# Redesigning a minibinder for a Serratia lipoprotein

The target was a lipoprotein from Serratia.

Target sequence: MMGKRTLTLAALTLSLAGCQPAPPSYVENANALIAKQISAISPQTAQCKFAQDGHYWISACSLGNARDTPVFALFEQEGVMQANDNLAIAVVPLNEQARHLSQDPRFTIPVMQRRIPVDAEKASNRLFAQPSR

Starting binder sequence: MIIKLELEIYNDKGEMIEYIEKELKEGESFTLDLPPEAKSVKVIMRIFNENGKELEEFTLNFVGIKAIEFKLDPNLVSYKFEFKKNQ

The two are predicted to dock like this:
């Protein structure tokens, strides 16, 4: 297989793989929790991805339909606020689908009142076009 | 640290049936048992430092709960709630 010289092209995003910072653990935890809660609300299992968009960490979830892609900005609340499931995370829903889901009582992640200058559609498209890492 | 809570309680017609303002200081808690006709609760929670500067504002939405409790520990606000259960 290593005889195929073009295969190491996936490693060509080398500068990306070698220089990208590790995400904060709250981002991974929030992304997983969002996926779990949305999957409990939705008839379909949510698959959520995350990435940094400027100063913000963003989660976008696929529900098996490209038009049904809720998008959230993620924020750490450690030492500030927690829900009774020991959750120290808050979100800002960035599109109508995310806002609707965040109002369901099974969605227990607090909603922060902020304006986030992130285009939800562009962030979602970028997230689901990213190469596998 | 101080939190200020505004609780808006709505019936199943979307009409506000109760509005509560509550301030909690460190070491205090507040428990609310909702009337049976309550359908949903919107909570606006504002967090202030010791100098009176607002640090953050959150919105919490609940549907079908019968009780909610807020507690302020030093530098940490927490809340828990119970869903209505019939049969």
């Amino acid at each position: 297989m290593m005889g195929k010289r073009t295969l190491t092209l996936a490693a060509l995003t080398l500068s990306l793989a070698g220089c990208q910072p590790a995400p904060p653990s709250y981002v991974e935890n929030a992304n997983a929790l969002i996926a779990k809660q949305i999957s409990a609300i939705s008839p379909q299992t949510a698959q959520c991805k995350f990435a940094q968009d400027g100063h913000y960490w963003i989660s976008a979830c696929s529900l098996g339909n490209a038009r049904d892609t809720p998008v959230f900005a993620l924020f750490e609340q450690e030492g500030v606020m927690q829900a009774n499931d020991n959750l120290a995370i808050a979100v800002v829903p960035l599109n109508e689908q995310a806002r609707h889901l965040s109002q369901d009582p099974r969605f227990t992640i607090p909603v922060m009142q902020r304006r986030i200058p992130v285009d939800a559609e562009k962030a979602s498209n970028r997230l689901f076009a990213q190469p596998s890492r | 640290m101080i939190i200020k809570l505004e609780l808006e309680i709505y019936n199943d017609k979307g009409e506000m049936i109760e509005y509560i303002e509550k301030e909690l200081k460190e070491g205090e808690s507040f428990t609310l048992d909702l009337p049976p006709e309550a359908k949903s609760v919107k909570v606006i929670m504002r967090i202030f430092n010791e100098n009176g500067k607002e640090l953050e504002e959150f919105t919490l939405n609940f549907v079908g709960i019968k009780a909610i409790e807020f507690k302020l520990d030093p530098n940490l606000v927490s809340y828990k709630f119970e869903f209505k259960k019939n049969q």

All structures and changes in binding described here came from computational evaluation of predicted interfaces, and none was measured.

## 1. N75K

The first mutant carried N75K in a binder loop and was predicted to bind more tightly than the starting design. Asparagine and lysine alike only grazed target G79 and V80, while binder M45 lost its packing against target M81. These contacts did not explain the gain. The mutant became the running best.

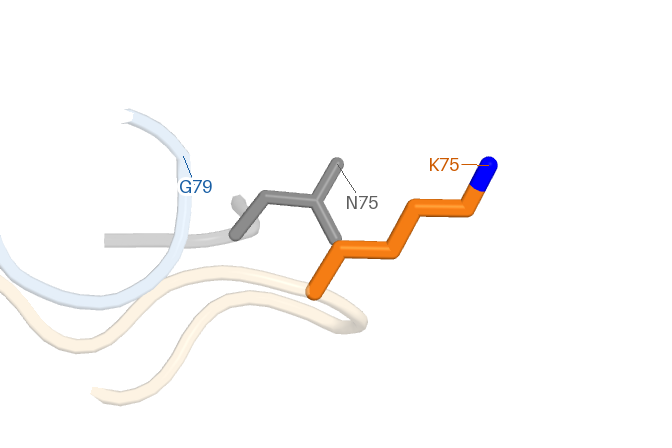
N75K beside target G79, with the old side chain in gray, the new one in orange and the target in blue. Dashes in these pictures mark polar contacts in a single prediction; a bond that most other predictions lack is treated as absent in the text.

## 2. K42R and F81Y

Together, K42R in binder strand 4 and F81Y in strand 7 gave a large predicted gain. Neither lysine nor arginine at 42 made steady contact. Tyrosine kept phenylalanine's packing and backbone hydrogen bond with target N84, and added a hydrogen bond to target D85. Its hydroxyl suits a carboxylate partner and may have helped, but neither replacement was tested alone. Both were carried forward.

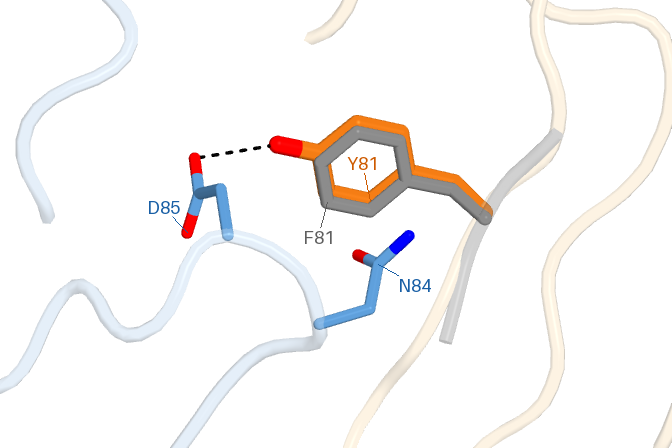
F81Y with target N84 and D85.

## 3. S78T

With S78T in binder strand 7, predicted affinity decreased. Serine had hydrogen-bonded to target Q82, which threonine scarcely reached, and binder E56 stopped packing against target M112. Threonine also has a hydroxyl, but its extra methyl may have turned that group away. Serine stayed.

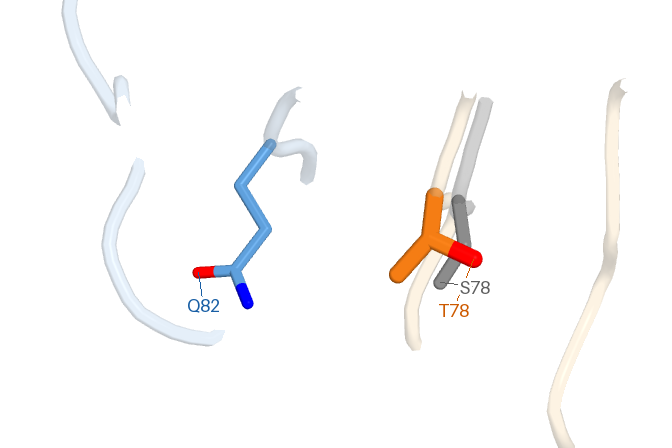
S78T next to target Q82.

## 4. F58Y

The replacement F58Y in binder strand 5 was expected to enhance affinity. Phenylalanine had rested against target Q77, M81, A90 and M112. Tyrosine preserved that packing and added a hydrogen bond to target Q77, suggesting that this largely nonpolar patch suited a ring with a polar tip. Y58 joined the running best.

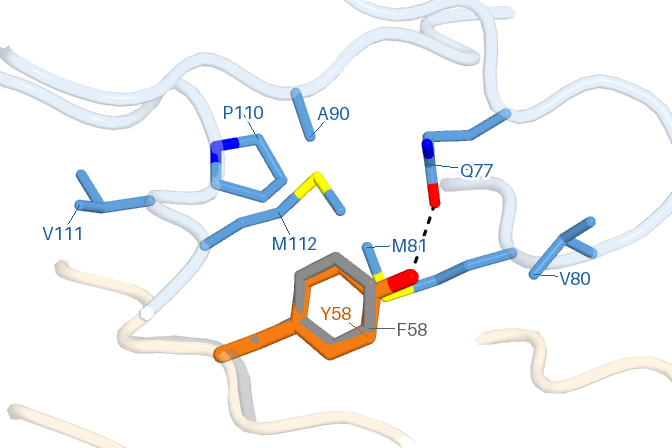
F58Y among target residues including Q77, M81, A90 and M112.

## 5. M45Y and L76S

Combining M45Y in binder strand 4 with L76S in a loop produced a large predicted loss. Leucine had covered target G79, V80, M81 and Q82, whereas serine made no lasting contact. Position 45 traded packing on target M81 for a hydrogen bond to the backbone of target G79. Among other shifts, binder Y58 left target M81, and binder V77 lost its backbone bond to target V80. Lost nonpolar packing was a plausible cause, though the replacements' effects could not be separated. Neither was kept.

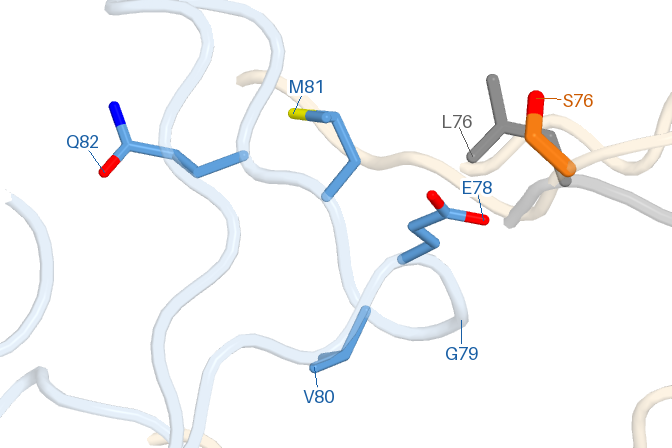
L76S beside target E78 through Q82.

## 6. N49D, L60I, V63I and Y79I

This mutant combined N49D in a binder loop, L60I and V63I in strand 5, and Y79I in strand 7, and predicted affinity increased. Position 49 remained without steady contact. Like their predecessors, I60 lay against target P110 and I63 against target P105 and R106. I79 gave up packing on target Q82 and A83 but still touched target M81 and paired with the backbone of target Q82 and N84.

Elsewhere, binder N61 switched a hydrogen bond from the backbone of target S102 to that of D104, and binder S40 left target P105. No single change clearly accounted for the gain. All four replacements entered the running best.

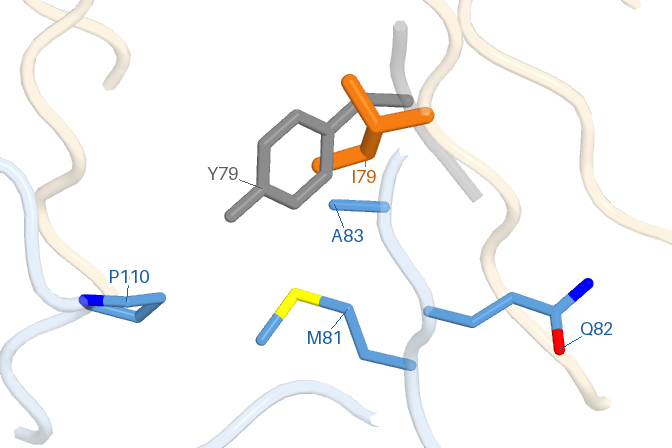
Y79I with target M81, Q82, A83 and P110.

## 7. I63W and Y81Q

Introducing I63W in binder strand 5 and Y81Q in strand 7 left predicted affinity about the same. Tryptophan met target P105 and R106 as isoleucine had. Glutamine retained the backbone hydrogen bond to target N84 but not the packing. Either both replacements mattered little or their effects cancelled. Neither was adopted.

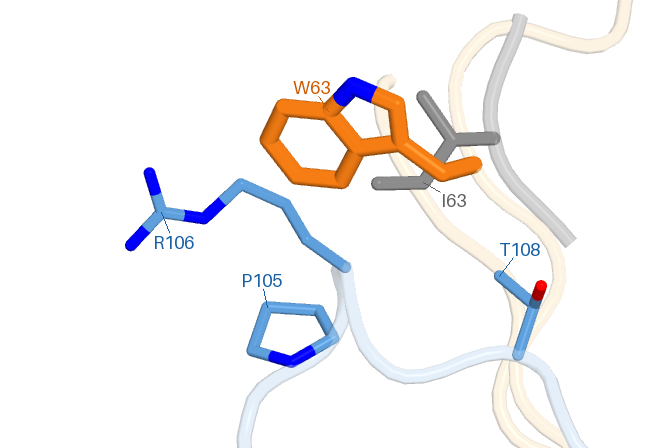
I63W near target P105, R106 and T108.

## 8. L76D

The binder loop mutant L76D was predicted to bind far more weakly. Leucine had lain across target G79 through Q82, but with aspartate the binder could not be placed reliably, so its contacts were unknown. A charge is costly to remove from water, which probably made it a poor substitute for leucine here. The mutant was dropped.

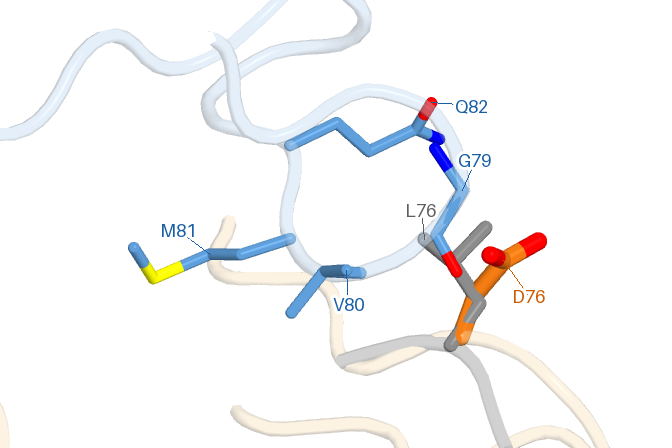
L76D laid onto the earlier design's pose, beside target G79 through Q82.

## 9. L76T

At the same loop position, L76T was expected to reduce affinity. Threonine hydrogen-bonded to the backbone of target G79 but kept only the Q82 portion of leucine's packing. Binder V77 also lost contact with target M81, while binder Y81 regained a bond to target D85 that had lapsed in the running best. The added hydrogen bonds apparently could not make up for the missing nonpolar contact, and leucine remained.

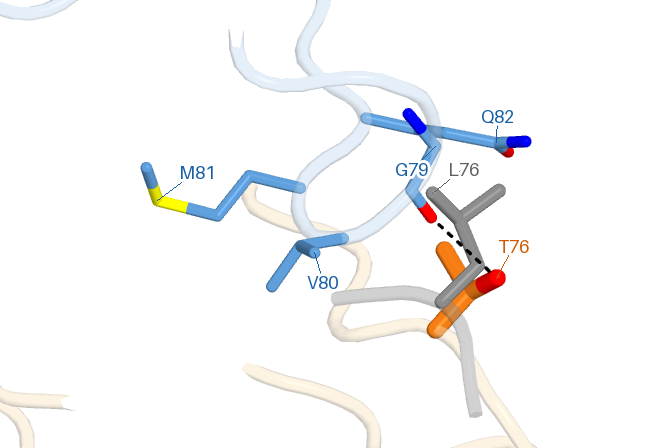
L76T with target G79, V80, M81 and Q82.

## 10. R42V and E57S

Predicted affinity decreased sharply with R42V in binder strand 4 and E57S in strand 5. In the running best, R42 now hydrogen-bonded to the backbone of target Q103, whereas valine found no steady partner. Serine preserved glutamate's packing and backbone pairing with target Q113, and binder Y81 gained a bond to target D85. Losing arginine's long polar reach was the most visible explanation, but E57S may have contributed. Both replacements were discarded.

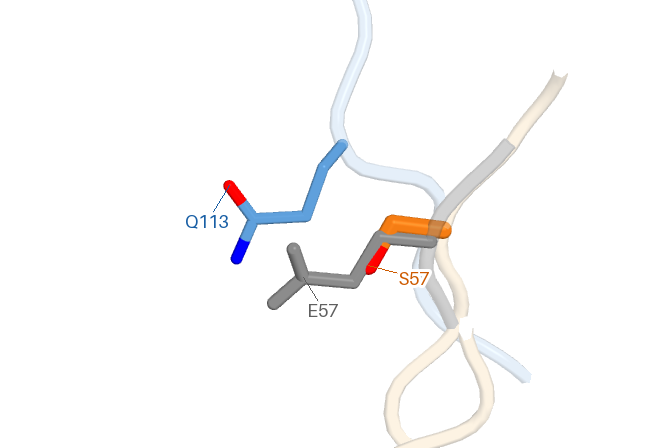
E57S beside target Q113.

## 11. Y58Q

The replacement Y58Q in binder strand 5 brought a large predicted loss. Tyrosine had packed against target Q77, M81 and M112 while hydrogen-bonding to Q77, and glutamine sustained none of this. The binder shifted, and its L76 came away from target V80. A polar group without the ring's broad surface seemed insufficient, and tyrosine was retained.

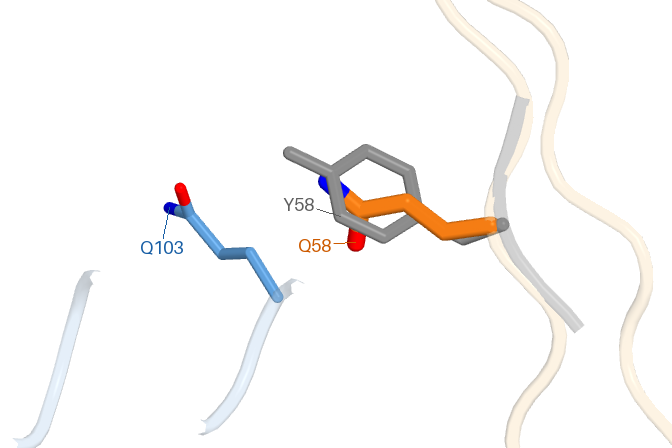
Y58Q near target Q103, with the old binder laid onto the new pose.

## 12. E56Q

With E56Q in binder strand 5, predicted affinity was essentially unchanged. Glutamine, similar in shape but neutral, kept the packing against target M112 and lost the salt bridge to target R114. That charge pair therefore appeared to contribute little, as is common for salt bridges open to water. The running best kept glutamate.

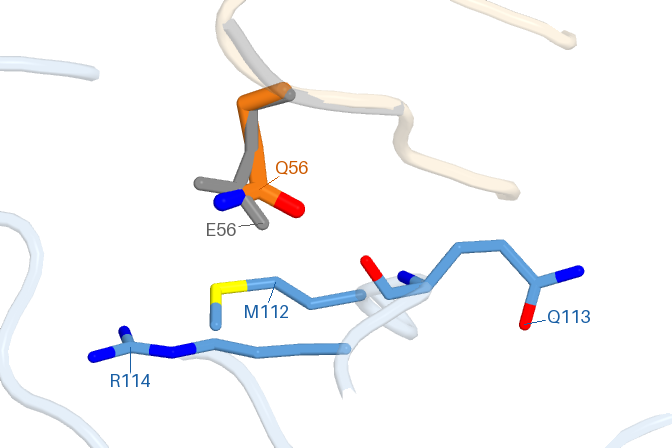
E56Q with target M112, Q113 and R114.

## 13. Y81L

The mutant Y81L, in binder strand 7, was predicted to bind more weakly. Leucine kept both the backbone bond and the packing with target N84, so the local contacts offered no explanation. Farther away, binder V77 changed backbone partners from target V80 to G79 and M81, binder Y58 left target M81, and binder L76 left target Q82. The ring may have helped keep the strands aligned. Tyrosine stayed.

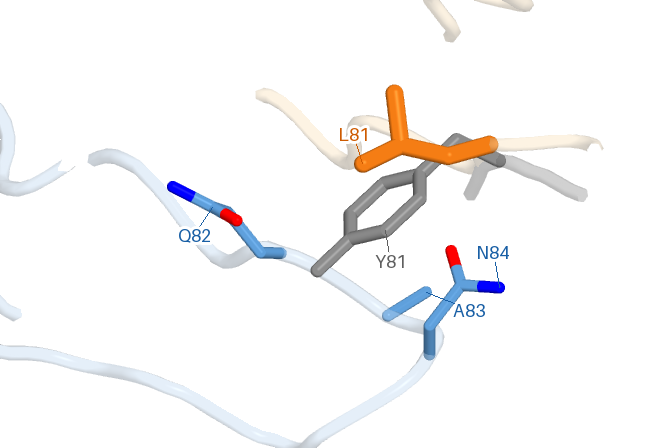
Y81L alongside target Q82, A83 and N84.

## 14. E56F

In binder strand 5, E56F was expected to reduce affinity. Phenylalanine settled against target V80, abandoning both the packing on target M112 and the salt bridge to target R114. Since E56Q had shed the salt bridge without evident cost, the lost M112 contact or the ring's bulk was the likelier cause. The replacement was not kept.

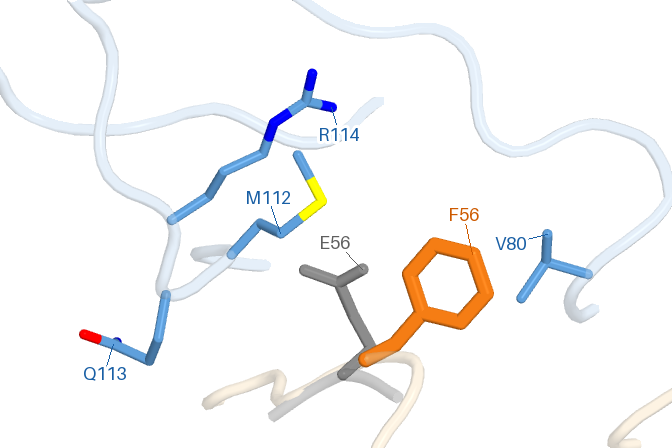
E56F with target V80, M112, Q113 and R114.

## 15. V77R

A predicted loss followed V77R in binder strand 7. Valine had paired with the backbone of target V80 and Q82 and leaned on target M81, whereas arginine merely brushed target G79. Binder I79 now paired with target V80, and binder L76 lost most of its packing. This suggested that the strand had slipped when a long, charged side chain took the place of a compact, nonpolar one. Valine remained.

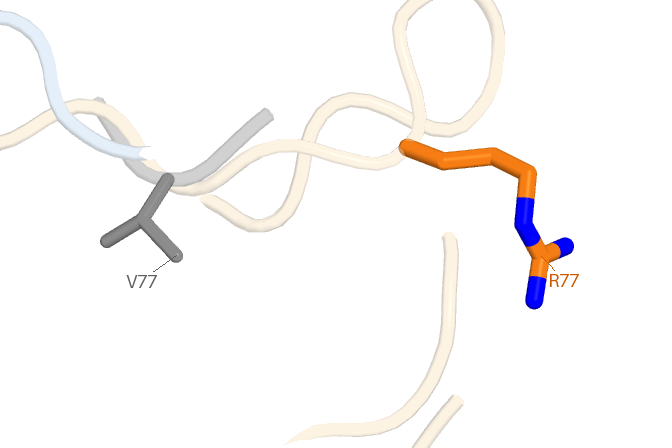
V77R with the old binder laid onto the new pose and no target residue close enough to draw.

## 16. I79S

Predicted affinity decreased with I79S in binder strand 7. Serine kept neither isoleucine's packing on target M81 nor its backbone bonds to target Q82 and N84. The binder shifted, and its Y58 stopped packing against target Q77 and M81. Tyrosine and isoleucine had both supported the pairing, so a substantial nonpolar surface here probably held the backbone in place. The mutant was set aside.

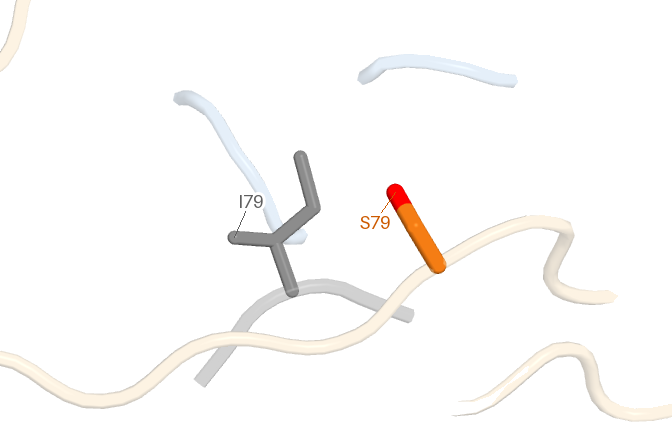
I79S with the old binder overlaid on the new pose and no target residue within drawing distance.

## 17. V77Y

The binder strand 7 mutant V77Y was predicted to bind more weakly. Tyrosine hydrogen-bonded to target Q77 and packed against target G79 and V80 instead of M81. Its backbone partners moved from target V80 and Q82 to G79 and M81, while binder Y58 and L76 lost some of their usual packing. As with arginine, a larger side chain seemed to disturb the strand register, meaning which residues face each other. Valine was kept.

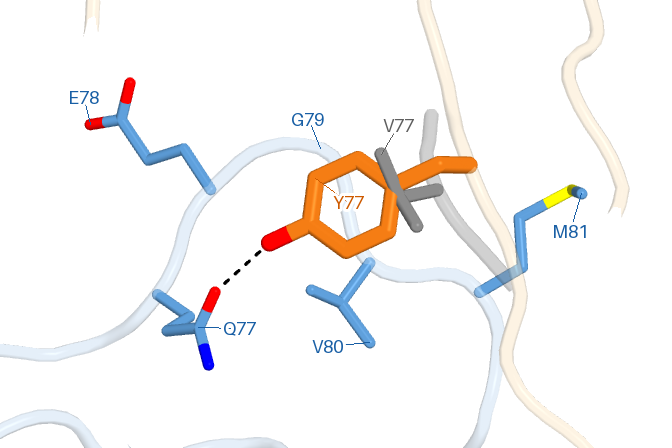
V77Y beside target Q77 through M81.

## 18. Y58R

The replacement Y58R in binder strand 5 was expected to reduce affinity greatly. Tyrosine had engaged target Q77, M81 and M112, but no dependable binding arrangement emerged for arginine. A flexible, charged side chain presumably suited the methionine surface less well than an aromatic ring. The running best was unchanged.

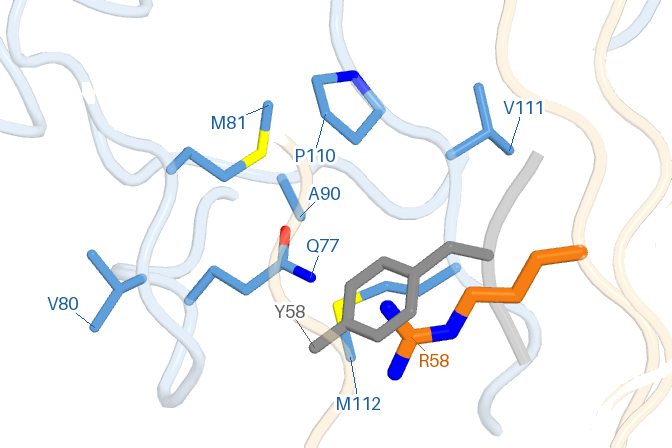
Y58R laid onto the earlier design's pose, among target residues including Q77, M81, A90 and M112.

## 19. M45Y, Y58I, I60Y and N61R

Combining M45Y in binder strand 4 with Y58I, I60Y and N61R in strand 5 gave a large predicted loss. The binder adopted a different pose, in which Y45 lacked even methionine's faint contact with target M81. I58 lay against target M112 and R114, while position 60 left target P110 and took over Y58's contacts with target Q77 and M112.

Binder N61 had bonded to the backbone of target D104 and F107 and packed against P105 and T108. Arginine instead bonded to the backbone of target S102 and V111. Strand 5 appeared to have slid along the target, but no single replacement could be blamed. None was carried forward.

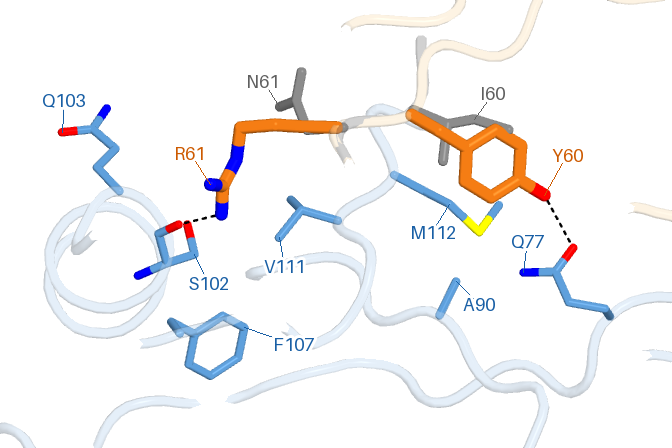
N61R and I60Y with target residues including Q77, S102, V111 and M112, with the old binder laid onto the new pose.

## The final design

The overall best was mutant 6, which carried K42R, N49D, F58Y, L60I, V63I, N75K, Y79I and F81Y. It was predicted to bind far more tightly than the starting design, and its interface was modelled with confidence.

Final binder sequence: MIIKLELEIYNDKGEMIEYIEKELKEGESFTLDLPPEAKSVRVIMRIFDENGKELEEYTINFIGIKAIEFKLDPKLVSIKYEFKKNQ

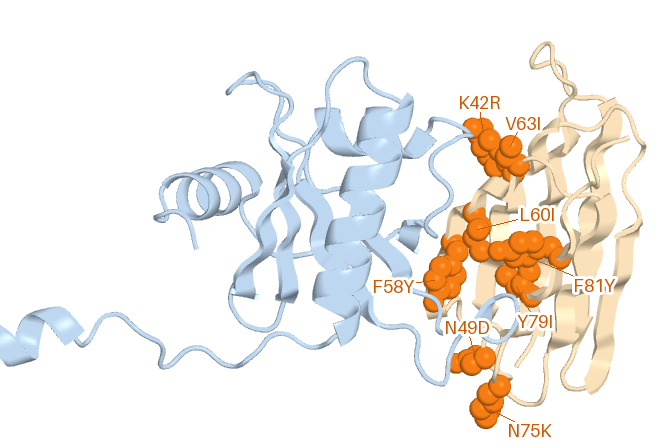
The final complex, with the target in pale blue, the binder in pale orange and side chains that differ from the start as orange spheres.

## What this target wants from a binder

The predictions favored backbone pairing along two binder strands: E57 and T59 with target Q113 and V111, and V77 and I79 with target V80, Q82 and N84. Around target M81, they favored tyrosine at binder position 58, leucine at 76, compact valine at 77 and a sizeable hydrophobic residue at 79.

Toward the edges, the favored design placed aliphatic side chains at binder positions 60 and 63 against target P110 and P105, and an aromatic ring at 81 against target N84. Binder R42 and N61 supplied hydrogen bonds to the target backbone, although their individual worth was not isolated. At binder position 78, serine was preferred to threonine. At 56, glutamate and glutamine served about equally against target M112, and phenylalanine less well.

The predictions argued against giving up the ring at binder position 58, putting small polar or charged residues at 76, shrinking 79 to serine, or adding bulk at 77. They favored a new hydrogen bond when it left the existing packing and strand register intact.